# Fitting a nanobody to a HicB-like antitoxin

How does a binder grip a surface where hydrophobic side chains sit among glutamates, beside a polar strand? Polar groups that it covers lose their water and need new partners. This is the problem posed by a bacterial protein containing a HicB-like antitoxin domain.

Target sequence: MARILRELQFKVLIEQDEDGIFVASVPAIPGCHTQGDTYEEAIRNIKETIELCLEESRENKSYFEKIDWSETEKDKTRFLGVAEIPIKFSFS

Starting nanobody, numbered sequentially along the chain: DVQLVESGGGLVQAGGSLRVSCAASGRTDDVYRMGWFRQAPGKEREFVAAIYVGLGRTYYADSVKGRFTISRDSAKNTVYLQMNSLKPEDTAVYYCAASEGFGPPRDLSYERYNYWGQGTQVTVSS

In silico complex, binder last:
Amino acid sequence: MARILRELQFKVLIEQDEDGIFVASVPAIPGCHTQGDTYEEAIRNIKETIELCLEESRENKSYFEKIDWSETEKDKTRFLGVAEIPIKFSFS
Amino acid sequence: DVQLVESGGGLVQAGGSLRVSCAASGRTDDVYRMGWFRQAPGKEREFVAAIYVGLGRTYYADSVKGRFTISRDSAKNTVYLQMNSLKPEDTAVYYCAASEGFGPPRDLSYERYNYWGQGTQVTVSS
Repeated sequence: MARILRELQFKVLIEQDEDGIFVASVPAIPGCHTQGDTYEEAIRNIKETIELCLEESRENKSYFEKIDWSETEKDKTRFLGVAEIPIKFSFS
Repeated sequence: DVQLVESGGGLVQAGGSLRVSCAASGRTDDVYRMGWFRQAPGKEREFVAAIYVGLGRTYYADSVKGRFTISRDSAKNTVYLQMNSLKPEDTAVYYCAASEGFGPPRDLSYERYNYWGQGTQVTVSS
């Protein structure tokens, strides 16, 4: 049976730590995170890491079931981004 | 968290063999990569071998290729390092390490590992 090639879309969270290191992670995929000294390196690294995780999922049903495949589906809405909004709040 | 306990170290003659073990406990479901590092007195901790525990893909430092084999017991959270054709320069404390991440592939530096064991001494006499 011929395989159907399918384009998957994963949301990647990119952050920069206190030392200036870029940290990339994929919330939908357990253990899918990496680092880079530049933004571009982190992007290359996370793409390679995603590919490794997907390879694992083909061989490991338990891991396959841990991936949130629903977040790879396009729907009627268009993803525009994530914002950080500061709120001051007094606790207790 | 994950706890790692090494065992199996000891004294062995040059040319001999030894197997060290690393038992992982705790939240091991999130451990995707395990490895061995070693540190000789006065030297930096250096990479020895690693395994992606699900895929079984392995990586070795050039200095140990062909002599050492890393493996995993899938019935237990235990990783082994079979060391053959041992040399005096293999004398070190051997540390087990574990990572909650897959990547990046081929980056096997100690910075990629979240958890560490206390080490087991391997001494190779001439």

All structures are computed, and each outcome reflects a comparison of predicted interfaces rather than a measurement.

## 1. P104S

In the binder's CDR3 loop, P104 rests against target T34 and N45. What does serine do here?

Result: Predicted affinity increases, and this mutant becomes the running best. S104 hydrogen-bonds to target E48 and, through its backbone, to T34 and T49. Binder G103 and D107 gain hydrogen bonds to the target strand, though some packing is lost elsewhere. A small polar residue, free of proline's ring, probably lets the loop settle better.

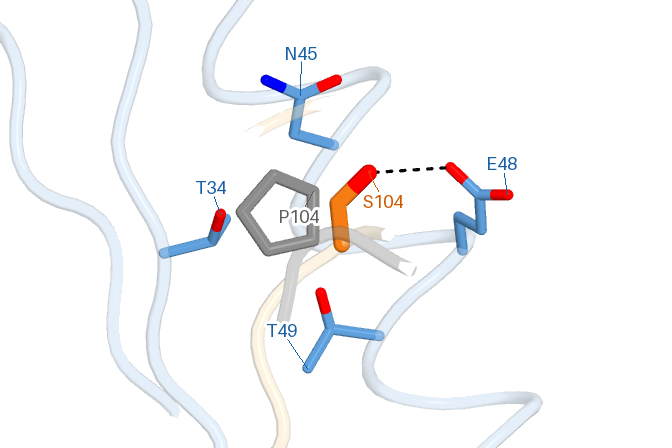
P104S near target T34, N45, E48 and T49, with the old side chain gray, the new orange and target residues blue. The close-ups each come from a single predicted structure, whose polar contacts are dashed; the text counts only contacts that most of the models share.

## 2. D30Q and R106Y

D30 in CDR1 and R106 in CDR3 form salt bridges with target K66 and E48, respectively. What if both become uncharged?

Result: The predicted loss is large, and the binder cannot be placed reliably. Either missing charge pair could be responsible.

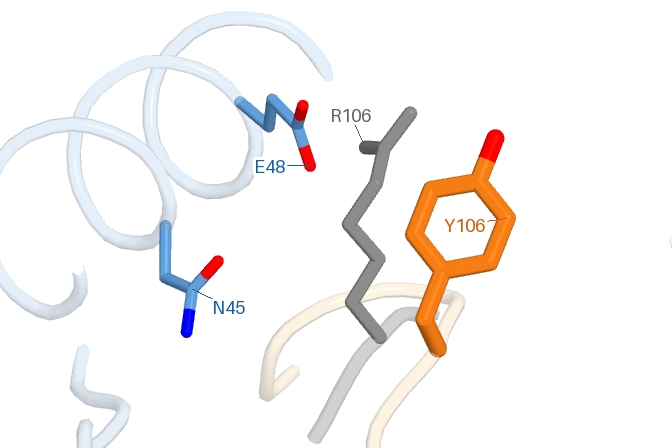
R106Y beside target N45 and E48.

## 3. Y32E and D107P

CDR1's Y32 lies against target Y63, while CDR3's D107 hydrogen-bonds to target T34 and the Q35 backbone. How do glutamate and proline fare?

Result: They are expected to hurt badly, and the binding geometry becomes uncertain. Removing an aromatic contact and a hydrogen-bonding side chain may both contribute.

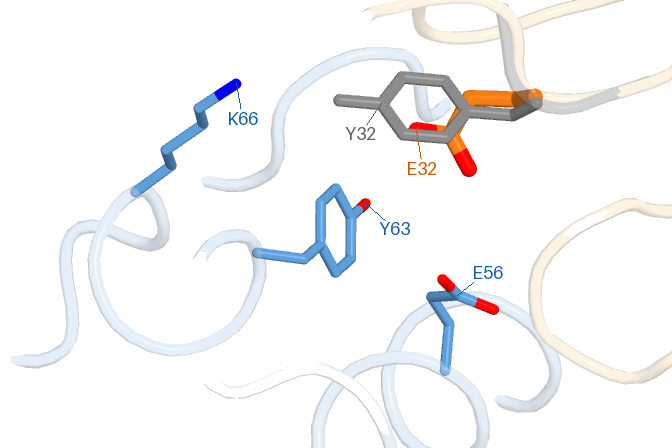
Y32E laid onto the earlier design's pose, near target E56, Y63 and K66.

## 4. G103N

G103 in CDR3 pairs backbone to backbone with target H33. What does adding a side chain do?

Result: The swap is predicted to be neutral and is not kept. N103 retains the pairing and adds hydrogen bonds to H33, which perhaps only repay the cost of shedding water.

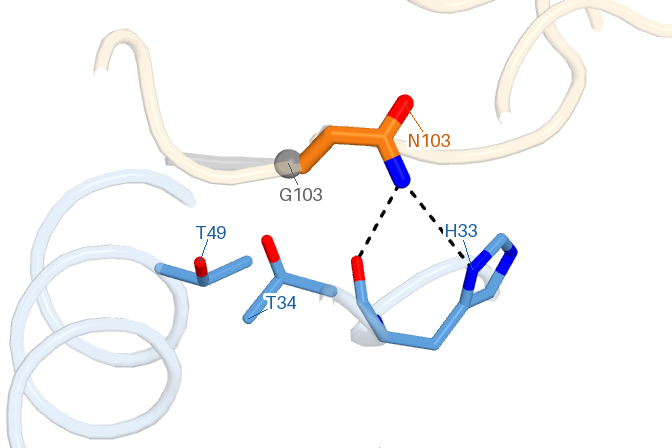
G103N with target H33, T34 and T49.

## 5. S104F

Binder S104 hydrogen-bonds to target T34, E48 and T49. What happens with an aromatic ring there?

Result: Predicted affinity decreases sharply, with no dependable model of the complex. Phenylalanine is probably too bulky and nonpolar for this spot.

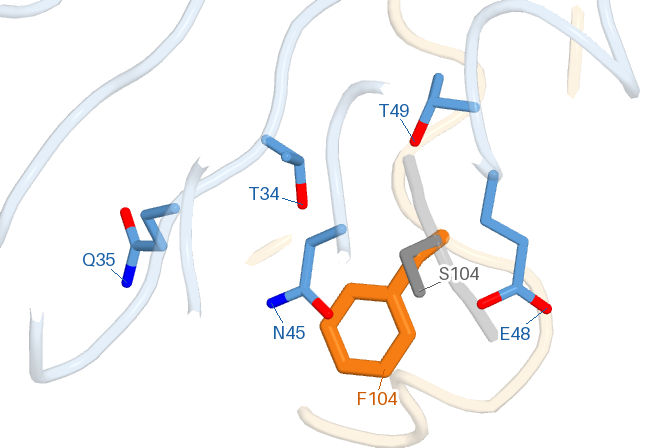
S104F among target T34, Q35, N45, E48 and T49.

## 6. D30L and F102K

Binder D30 pairs with target K66, and CDR3's F102 nestles against target C53, E56 and Y63. What if the first loses a charge and the second gains one?

Result: This is predicted to be strongly deleterious, and the binder's position is unresolved. Burying lysine may be costly, as may losing the salt bridge.

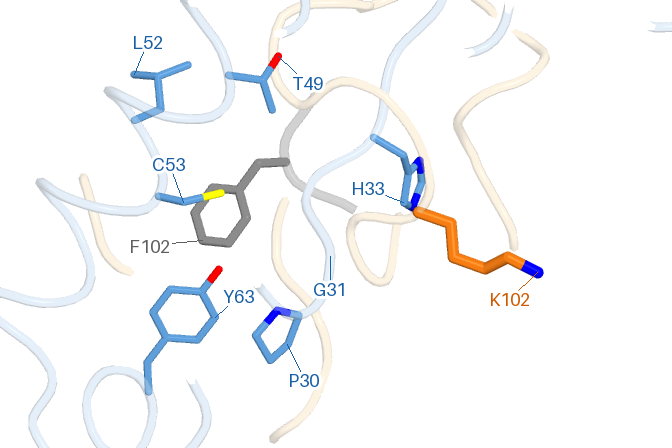
F102K laid onto the earlier design's pose, near target G31, L52, C53 and Y63.

## 7. L55I and S104L

L55 in CDR2 touches target E55 and E56, while binder S104 links the target's strand and helix. How do isoleucine and leucine compare?

Result: They bring a predicted loss. I55 keeps its neighbours, but L104 meets target N45 and E48 without serine's hydrogen bonds. Binder G103 and D107 also lose bonds to the strand, suggesting that CDR3 is displaced.

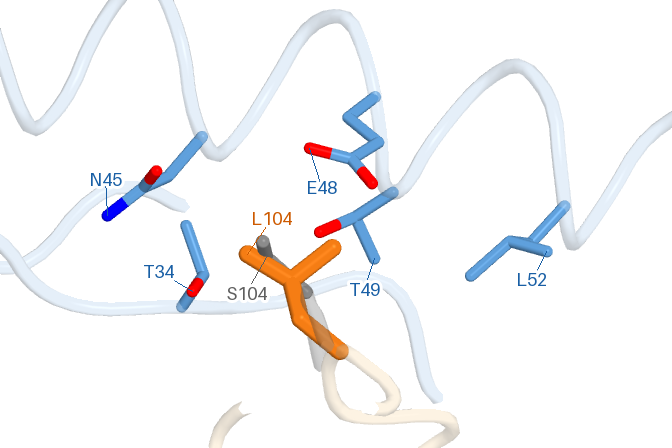
S104L with target T34, N45, E48, T49 and L52.

## 8. Y32R and R57F

Binder Y32 contacts target Y63, and CDR2's R57 lies along target L52 while forming a salt bridge with E55. What if aromatic and basic side chains trade places?

Result: Predicted affinity decreases steeply, and no trustworthy arrangement emerges. Each position may have lost the chemistry that matched its partner.

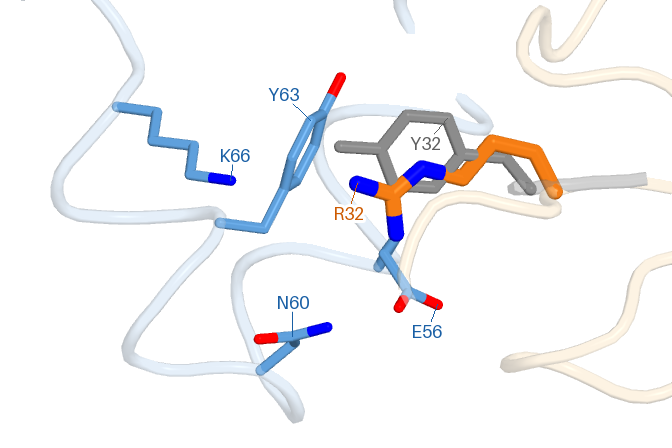
Y32R near target E56, N60, Y63 and K66.

## 9. Y52F and R57K

CDR2's Y52 and R57 both touch target L52, and R57 also pairs with target E55. What do two conservative swaps do?

Result: They are expected to hurt. Both ring and charge survive, but the modelled complex is too uncertain for contacts to explain the loss.

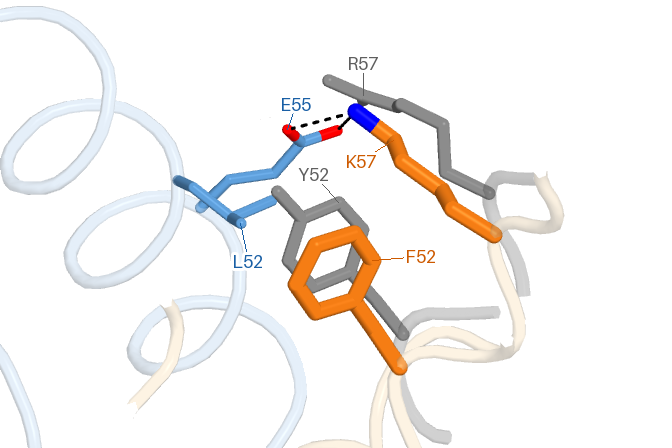
Y52F and R57K beside target L52 and E55.

## 10. G101K and S104G

In CDR3, G101 grazes target G31 and H33, and S104 bonds to target T34, E48 and T49. What if one gains a side chain and the other loses it?

Result: Predicted affinity decreases. K101 reaches target H33, but G104 keeps only the backbone bond to target T34, and binder D107 loses its own bond there. Smallness alone seems insufficient at 104.

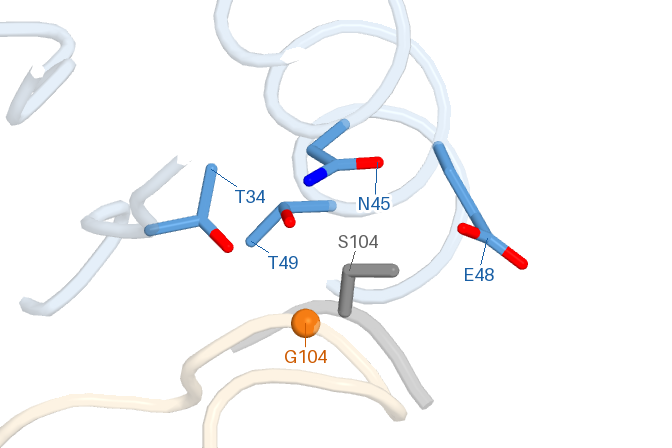
S104G with target T34, N45, E48 and T49.

## 11. G54H and L55K

In CDR2, G54 skims target E56, and L55 leans on target E55 and E56. How do histidine and lysine suit this acidic stretch?

Result: The pair is predicted to be deleterious, although H54 hydrogen-bonds to target E56 and K55 forms a salt bridge with target E59. These may not repay leucine's lost packing, and binder E111 now approaches the like-charged target D19.

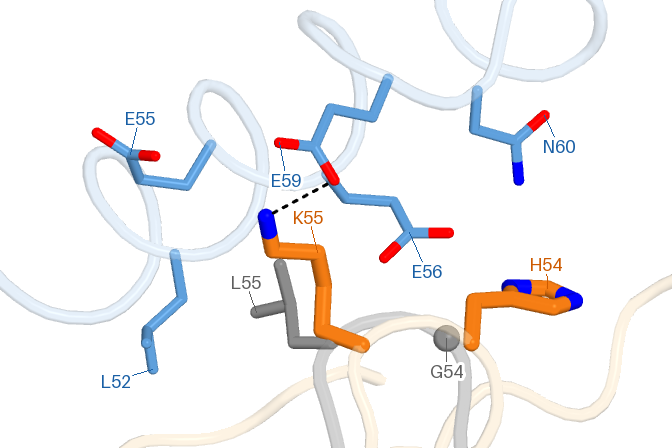
G54H and L55K along target L52, E55, E56 and E59.

## 12. F102S and D107N

Binder F102 sits against target C53, E56 and Y63, and binder D107 bonds to target T34 and Q35. What follows if both become neutral and polar?

Result: A large predicted loss follows, leaving the binder's orientation in doubt. Serine probably leaves the ring's space empty, though the lost charge at 107 may matter too.

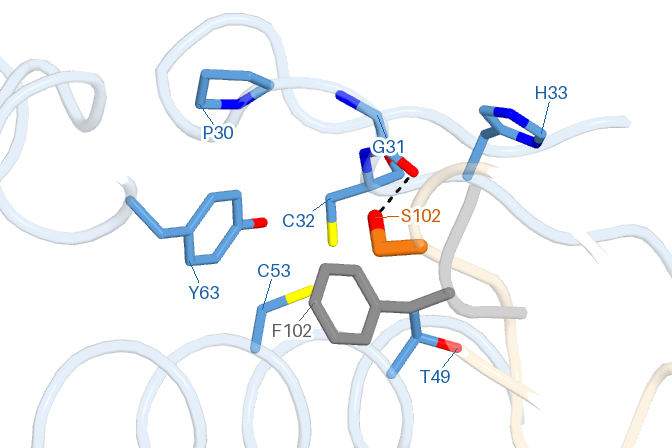
F102S near target G31, H33, C53 and Y63.

## 13. F102M and S109T

Binder F102 contacts target C53, E56 and Y63, while CDR3's S109 just brushes target Q35. How do swaps that preserve polarity fare?

Result: They are expected to hurt greatly, and no reliable complex is predicted. Position 102 may need a flat, rigid shape as well as hydrophobicity, but threonine's share is unknown.

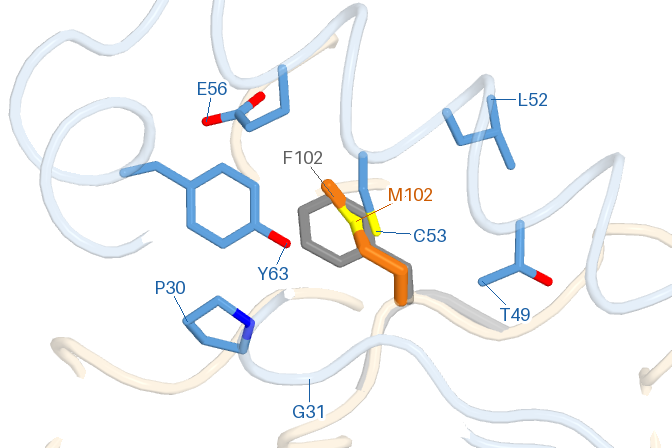
F102M among target G31, L52, C53, E56 and Y63.

## 14. G101N and R112L

Binder G101 scarcely meets target G31 and H33, while CDR3's R112 lies on target T34 and hydrogen-bonds to Q35. What do asparagine and leucine change?

Result: There is a predicted gain, and both swaps join the running best. N101 rests on target H33, which L112 only grazes. Binder L55 and F102 regain contact with target L52 and G31, respectively. Closer overall seating may outweigh arginine's lost contacts.

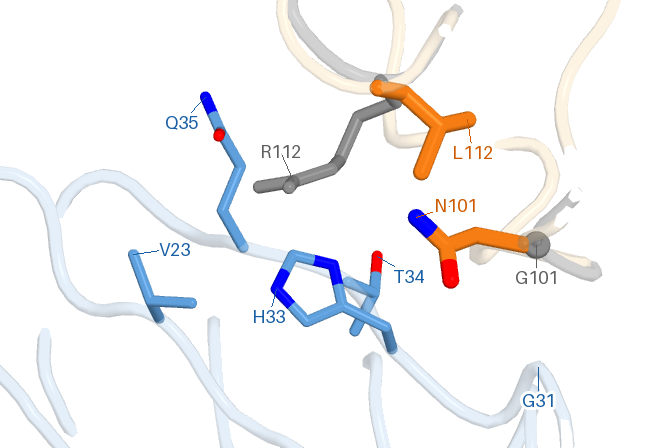
G101N and R112L near target G31, H33, T34 and Q35.

## 15. R57K and F102Y

Binder R57 pairs with target E55, and binder F102 fits against target G31, C53, E56 and Y63. What comes of a different cation and an added hydroxyl?

Result: Predicted affinity decreases greatly. K57 keeps the salt bridge, while Y102 hydrogen-bonds to target E56 and touches L52 but gives up packing against G31 and Y63. The hydroxyl may shift the ring, though R57K could also contribute.

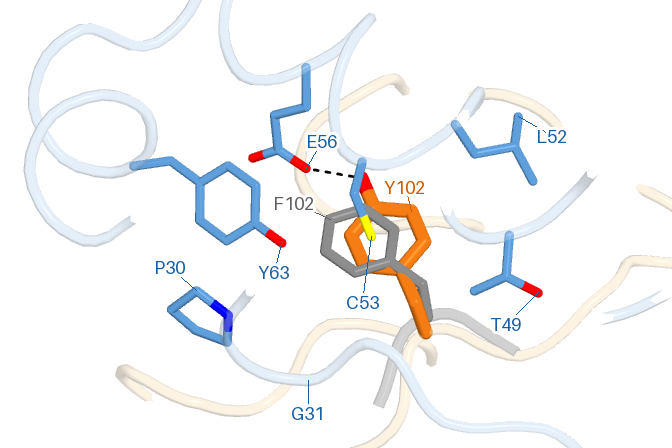
F102Y with target G31, L52, C53, E56 and Y63.

## 16. F102L and G103N

Binder F102 and G103 pair with the backbones of target G31 and H33, with the ring against target C53 and Y63. What about leucine and asparagine?

Result: This mutant is predicted to be strongly deleterious, and its placement is unclear. G103N alone is neutral in an earlier background, so the missing ring is the likelier cause.

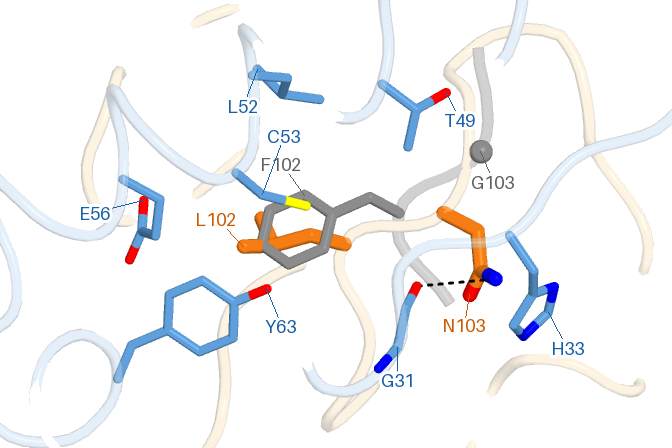
F102L and G103N near target G31, H33, C53 and Y63.

## 17. S109M and E111S

In CDR3, S109 now hydrogen-bonds to target Q35, which binder E111 hardly reaches. What do methionine and serine do?

Result: They are predicted to be beneficial and are kept. M109 lies across target I21 and Q35, while binder S111 and D107 gain hydrogen bonds to Q35. Added nonpolar contact may help, as may removing a negative charge near an acidic target.

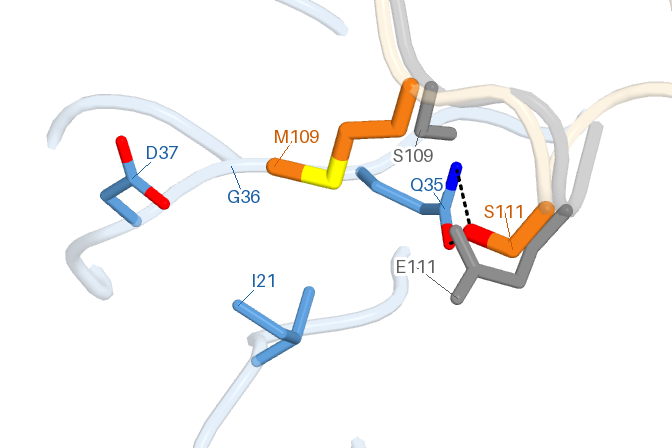
S109M and E111S beside target I21, Q35, G36 and D37.

## What does this target want from a binder?

The overall best carries P104S, G101N, R112L, S109M and E111S. It shows a large predicted gain over the start, and its interface is modelled with moderate confidence.

Final sequence: DVQLVESGGGLVQAGGSLRVSCAASGRTDDVYRMGWFRQAPGKEREFVAAIYVGLGRTYYADSVKGRFTISRDSAKNTVYLQMNSLKPEDTAVYYCAASENFGSPRDLMYSLYNYWGQGTQVTVSS

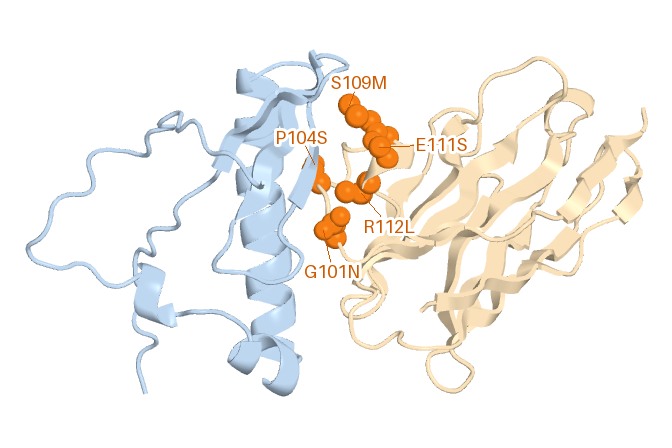
The final complex, with the target pale blue, the binder pale orange and side chains that differ from the start as orange spheres.

The predictions favor a CDR3 whose backbone pairs with target G31 and H33, with phenylalanine at 102 against target C53 and Y63, and a small hydrogen-bonding serine at 104. Around target Q35, they favor binder D107, a hydrophobic side chain at 109 and a small polar one at 111. Binder N101 and L112 are favored together near target H33.

The favored design also keeps aromatic Y32 and Y52, aliphatic L55, and salt bridges from binder D30, R57 and R106 to target K66, E55 and E48, respectively. Most of this evidence comes from paired swaps, so individual contributions are uncertain.

The predictions argue against bulk at binder position 104, replacing F102 even with a close relative, and trading established packing for extra polar contacts.